Student: The target is the CSON007780 protein from Culicoides: MKHFNQIIFLAILIVFETHQINAKIILEDVKTETNNEYCEVKNDIKHADGKISIAVDTNLKVDLDEHTYISALLSNKFGDKYEPLIRLEPIAFCKYINVEKKPAILRLALMMLKSFGEVPEQCPIKKGKYYVKDIELDDSLMIPMMPSGSFHLEFLVQKKEGNEMKLISKTDIKASIDQPE

The starting minibinder is: MKGFLKEFQKKHAKLILETLLQIVHTPNDDPKAILKFNATKEEKIALFKDYAQYALEEGFITQEEYDEFLSQV

Modelled complex:
């Protein structure tokens, strides 16, 4: 049930065009940290024969409601440090899911999600078991606009309780893009 | 999922351009912006123009659509 993580990553990649052909994306690492009060996540990610195959099994222990916030940070590596490139400030997901006139970036993210399958269209997202199998990404994808380099996407889901933001899940994706000259 | 990005662009290039244009018109210090792109306005415009030209060359948008988008920067 980590469609948001995948979609945010893919949507950001579309923003950067290069004139190079035969660009290669290498998915180097995917890690998910969870607060076990709220959910448990198991990822199975395989990179073989030019394909990335992803399976995600989620046990959501609470409903995701109007107190659920998502945020994202894409960073690019310069030297030994990752520098922020694109940041999605924390948004109350359920506030936006029912609004007809969404900002362009959210409409784009929704279209990307719909390309992979069913999209949650109402809140709350009910507790329960969710799984996604057989997401295959071809690692020979052309990534226009994306410079060569190392990238880190941090995707964060939090619950607001009083004055606190408590972790639900945090997904860290590290990837590199090798654009031939 | 072969060619996903290219097939997606065939269907949604105008939405991608709308998003890039919104990024161009969002100042880096706008406290109300939900999306913040760490680039100068010139870099945002260059990205927008590069994508618009690419989309035109691939046939994802028409010349009239290209001209309309470019008129907004």

Tutor: All structures and binding outcomes here are computational predictions, and none has been measured.

Student: What happens with binder Leu20 to Asn together with Tyr51 to Phe?

Tutor: The calculation strongly disfavors the pair, so the starting sequence remains the working design. Leu20, in the first helix, has no stable target contact, while Tyr51, in the second, rests against target Met145. The variant cannot be placed reliably on the target. Asn may unsettle the helix, or the tyrosine hydroxyl may matter, but the two effects cannot be separated.

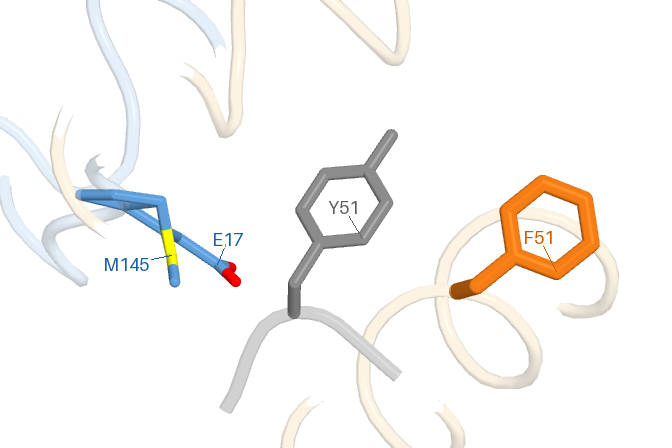
Tyr51 to Phe, laid onto the earlier pose near target Glu17 and Met145, with the old side chain gray, the new one orange and target residues blue. Dashes in these pictures mark polar contacts in a single prediction; a bond that most other predictions lack is treated as absent in the text.

Student: What about Ile34 to Lys, in a binder loop?

Tutor: This is predicted to diminish binding, and Ile stays. It nestles among target Leu88, Ile91, Pro103 and Leu106, with a backbone hydrogen bond to Glu89. Lys yields no dependable pose, plausibly because a charge suits that greasy patch poorly.

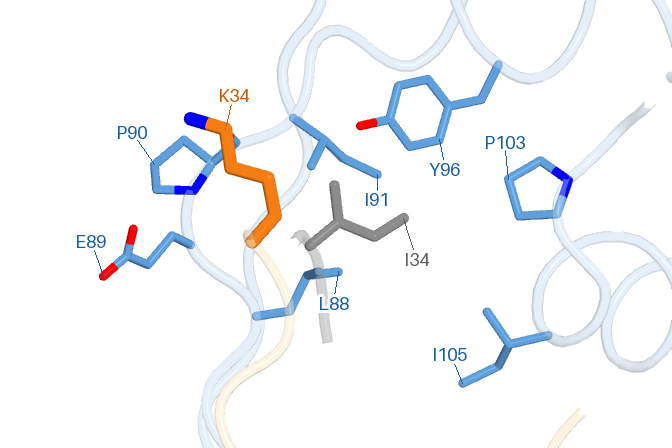
Ile34 to Lys, with target Leu88, Glu89, Ile91 and Pro103.

Student: And Gln22 to Asp, in the first helix?

Tutor: The modelled interface improves, and Asp22 enters the working design. Gln donates a hydrogen bond to the backbone of target Ala104, whereas the shorter Asp only grazes that residue. The binder shifts, and its Thr19 loses contact with target Leu108. These losses do not explain the gain.

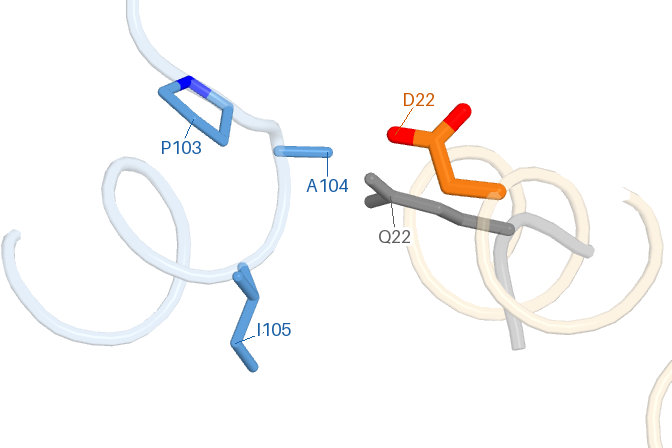
Gln22 to Asp, beside target Pro103, Ala104 and Ile105.

Student: How does Ile34 to Lys fare with Asp22 in place?

Tutor: It is again disfavored by the calculation and is dropped. Lys keeps the backbone bond to target Glu89 and the contact with Ile91, but gives up Leu88, Pro103, Ile105 and Leu106. Binder Leu35 also slips off target Ile86. Since the backbone bond survives, the loss probably lies in hydrophobic packing.

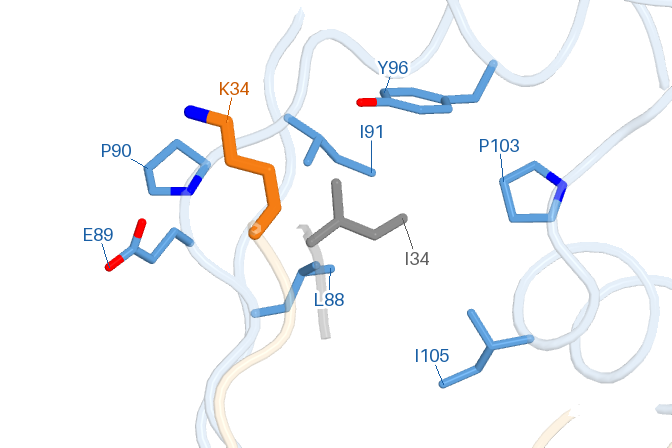
Ile34 to Lys, among target Leu88, Glu89, Ile91, Pro103 and Ile105.

Student: Suppose we combine Gly3 to Gln with His12 to Phe?

Tutor: The modelled interface deteriorates sharply, so neither is kept. Position 3, near the binder's N-terminus, makes no lasting contact either way. In the first helix, Phe12 trades His12's contact with target Met111 for Leu108, Met112, Leu141 and Met142. Meanwhile binder Phe4 loses target Met112 and Phe116, and binder Phe8 loses Leu108. The new ring may displace its neighbors, though Gln3 could contribute.

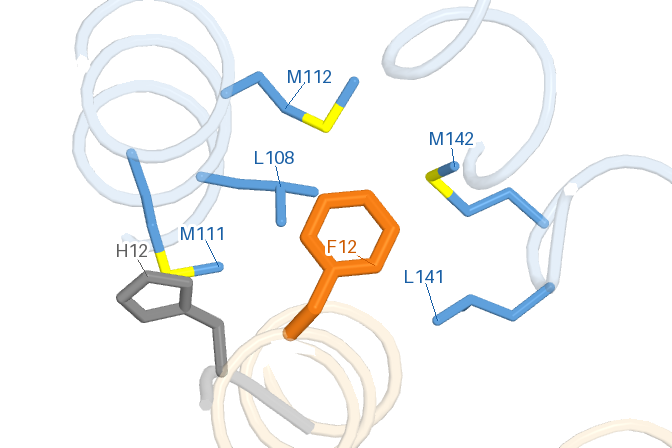
His12 to Phe, with target Leu108, Met111, Met112, Leu141 and Met142.

Student: What does Asp50 to Phe do in the second helix?

Tutor: Predicted binding is about the same, and Asp stays. Asp only brushes target Met145, while Phe lies against Pro144. Binder Thr19 regains target Leu108, but binder Tyr54 loses Pro144, so this looks like an even exchange.

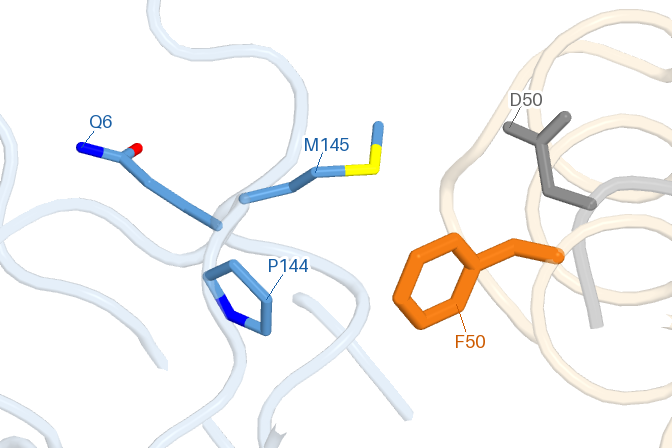
Asp50 to Phe, near target Gln6, Pro144 and Met145.

Student: How about Glu18 to Asn, in the first helix?

Tutor: The calculation disfavors it, and we keep Glu. Glu18 leans on target Ala104 and forms a salt bridge with Arg107. Asn, shorter and neutral, loses the bridge and hardly reaches Ala104. Binder Phe4 also leaves target Met112, and binder Tyr54 leaves Pro144. The missing charge pair is a likely cause.

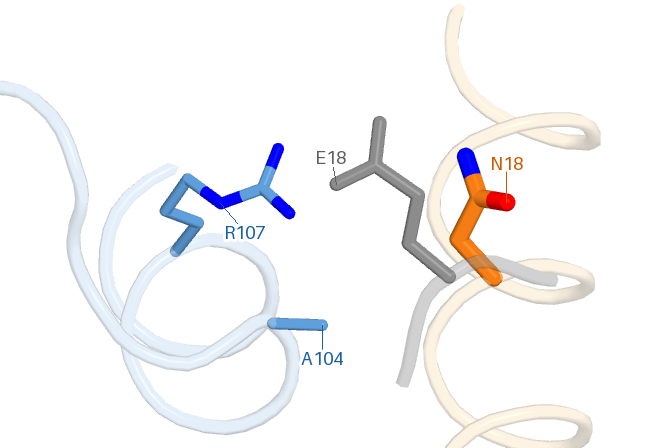
Glu18 to Asn, beside target Ala104 and Arg107.

Student: What comes of Lys32 to Asp with Phe37 to Ala?

Tutor: Together they are predicted to boost binding, and both join the working design. Loop position 32 has no persistent target contact before or after. On the binder's strand, Ala37 still meets target Ile86, as Phe did. The pose adjusts, bringing binder Leu35 against target Leu88 and taking binder Ile34 off Leu106. A smaller side chain might let the strand settle, but the charge reversal could matter too, so neither edit gets the credit alone.

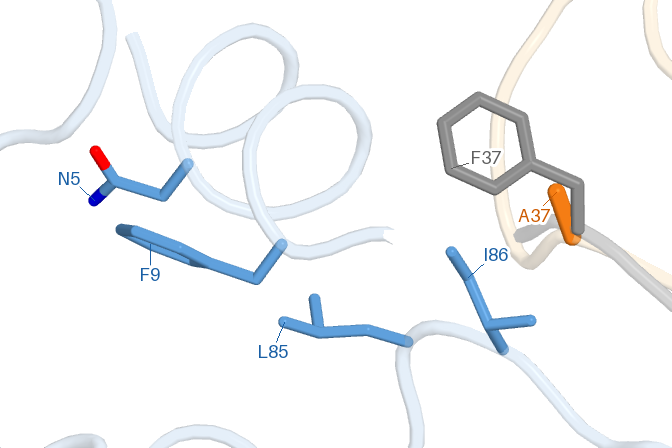
Phe37 to Ala, with target Asn5, Phe9, Leu85 and Ile86.

Student: And Phe8 to Trp alongside Glu57 to Lys?

Tutor: The modelled interface deteriorates, and both are set aside. In the first helix, Trp8 retains Phe's contacts with target Leu108, Met111 and Met112 and adds a hydrogen bond to Ser115. Position 57, in the second helix, stays clear of the target. Binder Leu35 loses target Leu88 as the pose moves. Either edit could be responsible, and an added hydrogen bond evidently guarantees nothing.

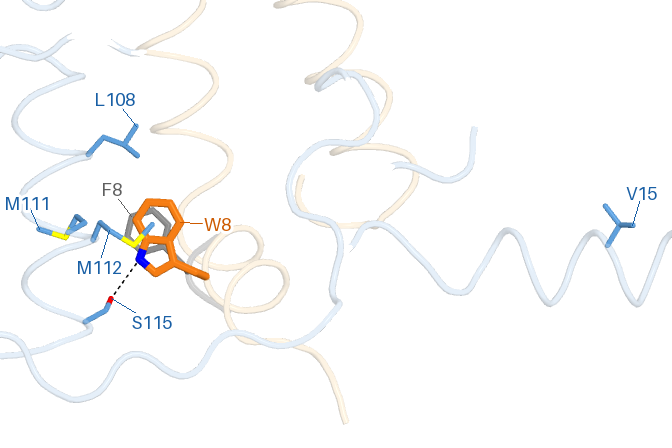
Phe8 to Trp, with target Leu108, Met111, Met112 and Ser115.

Student: What about Phe8 to Met by itself?

Tutor: Predicted binding falls steeply, so Phe remains. Met still reaches target Met111 and Met112 but misses Leu108, and the binder shifts. A flexible chain probably fills this hydrophobic surface less well than a flat, rigid phenyl ring.

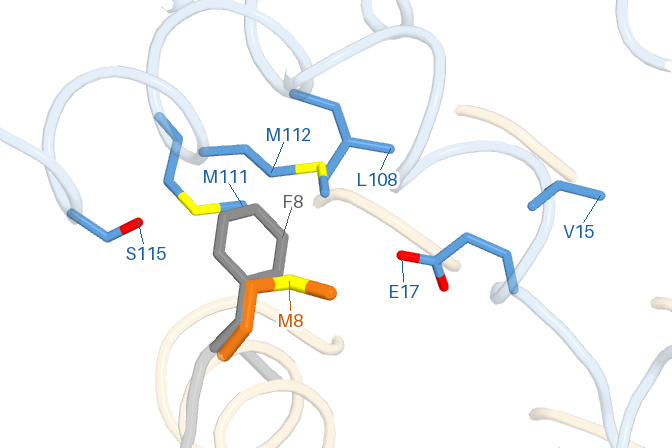
Phe8 to Met, near target Leu108, Met111, Met112 and Ser115.

Student: Does Leu47 to Val, in the second helix, change anything?

Tutor: The calculation is essentially indifferent, and Leu is retained. Leu contacts target Ile8, while Val contacts target Phe16 instead. One hydrophobic partner seems to stand in for another.

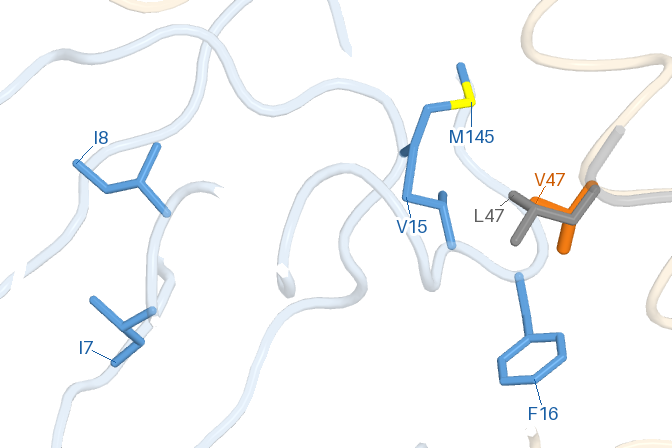
Leu47 to Val, with target Ile7, Ile8, Val15, Phe16 and Met145.

Student: And Ile23 to Val, in the first helix?

Tutor: The modelled interface holds level, so the working design is unchanged. Ile merely skims target Leu10, and Val has no consistent contact. Binder Ile34 recovers target Leu106, without a clear benefit. Position 23 appears peripheral.

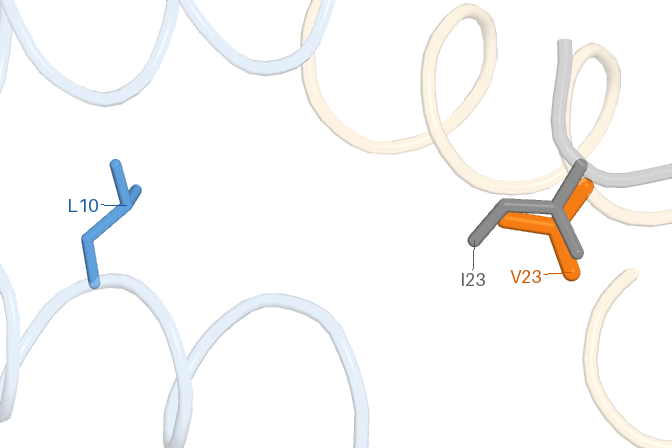
Ile23 to Val, near target Leu10.

Student: How does His12 to Trp do?

Tutor: It is heavily disfavored by the calculation, and His stays. Trp extends beyond target Met111 to Leu108, Met112 and Leu141, and binder Lys11 and Leu15 pick up Met111. But binder Phe4 comes away from target Met112, Ser115 and Phe116. This resembles the Phe12 variant, now without a second edit, suggesting that a bulky ring here pries Phe4 from its seat.

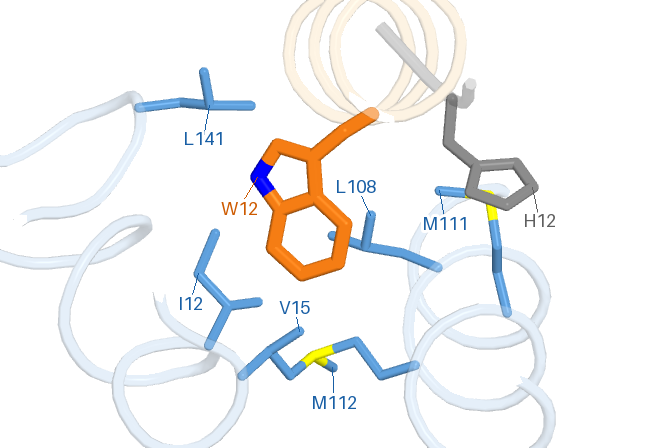
His12 to Trp, among target Leu108, Met111, Met112 and Leu141.

Student: What about Lys2 to His, at the binder's N-terminal end?

Tutor: No real change in binding is predicted, and we stay with Lys. It has no regular target partner, and His makes only glancing contact with target Asp138, apparently too little to matter.

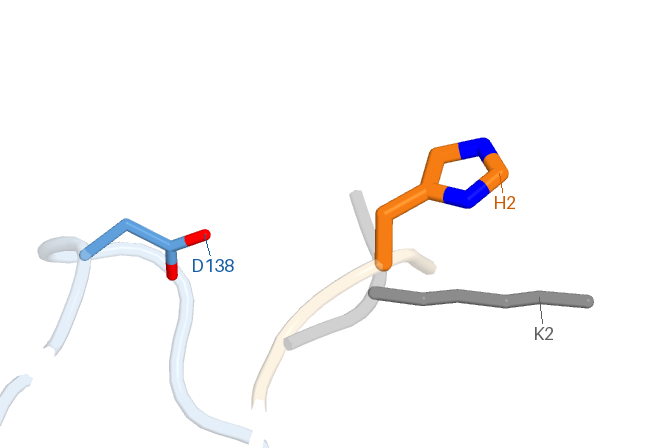
Lys2 to His, near target Asp138.

Student: And Ala33 to Leu, in the loop before the strand?

Tutor: The modelled interface deteriorates badly, so Ala is kept. Both side chains scarcely meet target Glu89. However, the pose changes, pulling binder Ile34 from target Pro103 and binder Tyr54 from Pro144. The effect seems indirect, perhaps because Leu reshapes the loop that positions Ile34.

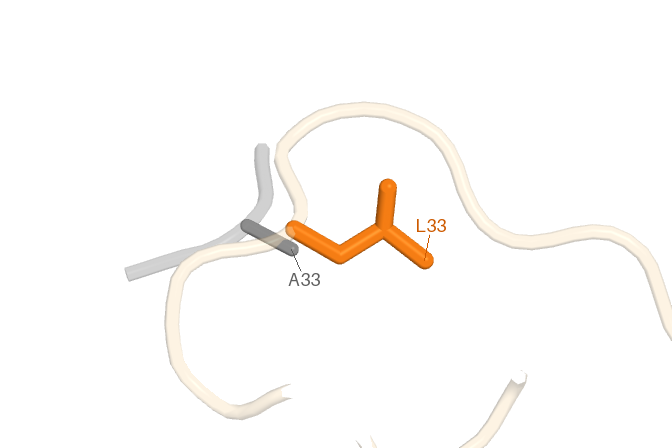
Ala33 to Leu, with no target residue close enough to be drawn.

Student: What happens with Thr19 to Val, in the first helix?

Tutor: The calculation favors it, and the working design takes Val19. Thr contacts target Ile105, while Val also engages Ala104 and Leu108 as the pose adjusts. Val has nearly the same shape, with a methyl replacing the hydroxyl, which likely suits this nonpolar face of the target's helix.

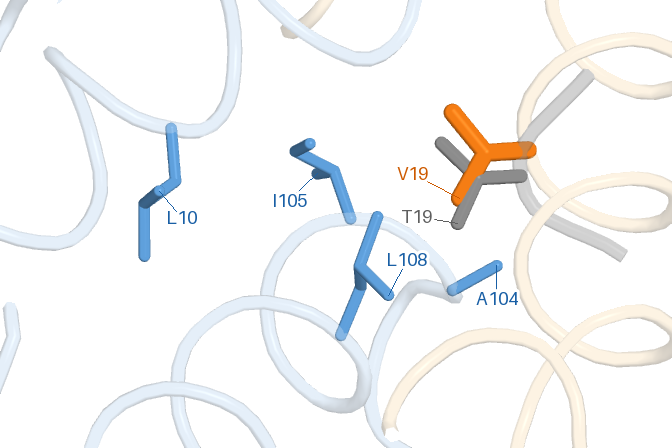
Thr19 to Val, with target Leu10, Ala104, Ile105 and Leu108.

Student: How about Met1 to Tyr plus Ile16 to Thr?

Tutor: The pair is predicted to diminish binding and is not adopted. Tyr1 loses Met's faint contact with target Glu136. In the first helix, Ile16 sits against target Leu108, whereas Thr only grazes Leu108 and Met145. Binder His12 gains target Leu108 and Met112, binder Phe8 swaps Leu108 for Ser115, and binder Phe4 loses Ser115 and Phe116. A polar group beside Leu108 is a plausible cause, but Tyr1 may share the blame.

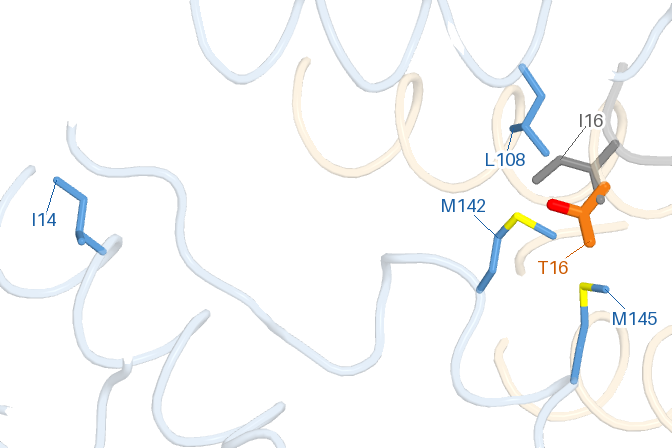
Ile16 to Thr, near target Ile14, Leu108, Met142 and Met145.

Student: And Glu18 to Trp?

Tutor: This is disfavored by the calculation, so Glu remains. Trp forfeits the salt bridge to target Arg107 and offers only a light touch on Ala104. Both Asn and Trp lose ground here despite their different sizes, which points to the negative charge.

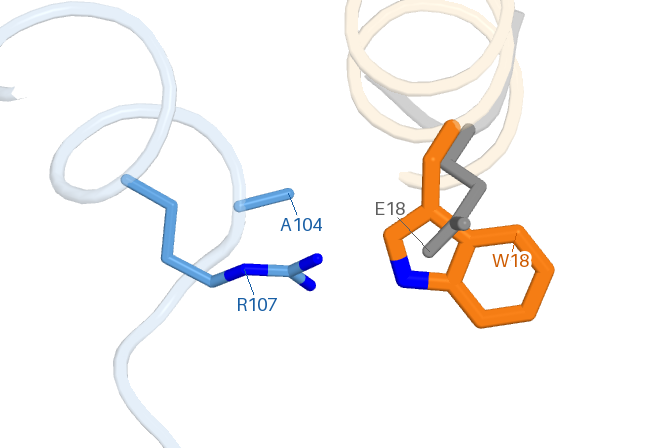
Glu18 to Trp, beside target Ala104 and Arg107.

Student: Which design comes out best overall?

Tutor: The one carrying Thr19 to Val, Gln22 to Asp, Lys32 to Asp and Phe37 to Ala. The calculation favors it greatly over the start and models its interface with confidence.

Its sequence is: MKGFLKEFQKKHAKLILEVLLDIVHTPNDDPDAILKANATKEEKIALFKDYAQYALEEGFITQEEYDEFLSQV

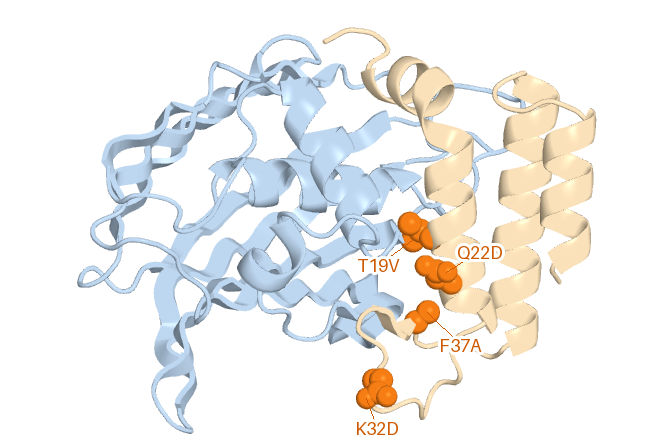
The whole final complex, with the target pale blue, the binder pale orange and side chains that differ from the start as orange spheres.

Student: So what does this target want from a binder?

Tutor: The predictions favor a hydrophobic helix face laid along the target's helix from Ala104 to Phe116. Binder Phe4 covers target Met112, Ser115 and Phe116, and binder Phe8 covers Leu108, Met111 and Met112. Binder Leu15, Ile16 and Val19 gather around target Leu108. Position 12 does best with the modest His, and position 18 with a Glu that pairs with target Arg107.

Alongside that helix, the models favor hydrophobic Ile34 against target Leu88, Ile91 and Pro103, with the backbones of binder residues 34, 36 and 38 bonded to target Glu89, Arg87 and Leu85. Binder Tyr54 adds packing on target Pro144 and Met145. Asp22 is preferred for unclear reasons, as is the combination of Asp32 and Ala37, while positions 2, 23, 47 and 50 tolerate the substitutions tried.

The predictions argue against Lys at 34, Leu at 33, Met at 8, bulky rings at 12 and losing the acid at 18. New contacts are not expected to help when they come at the cost of Phe4's or Ile34's packing.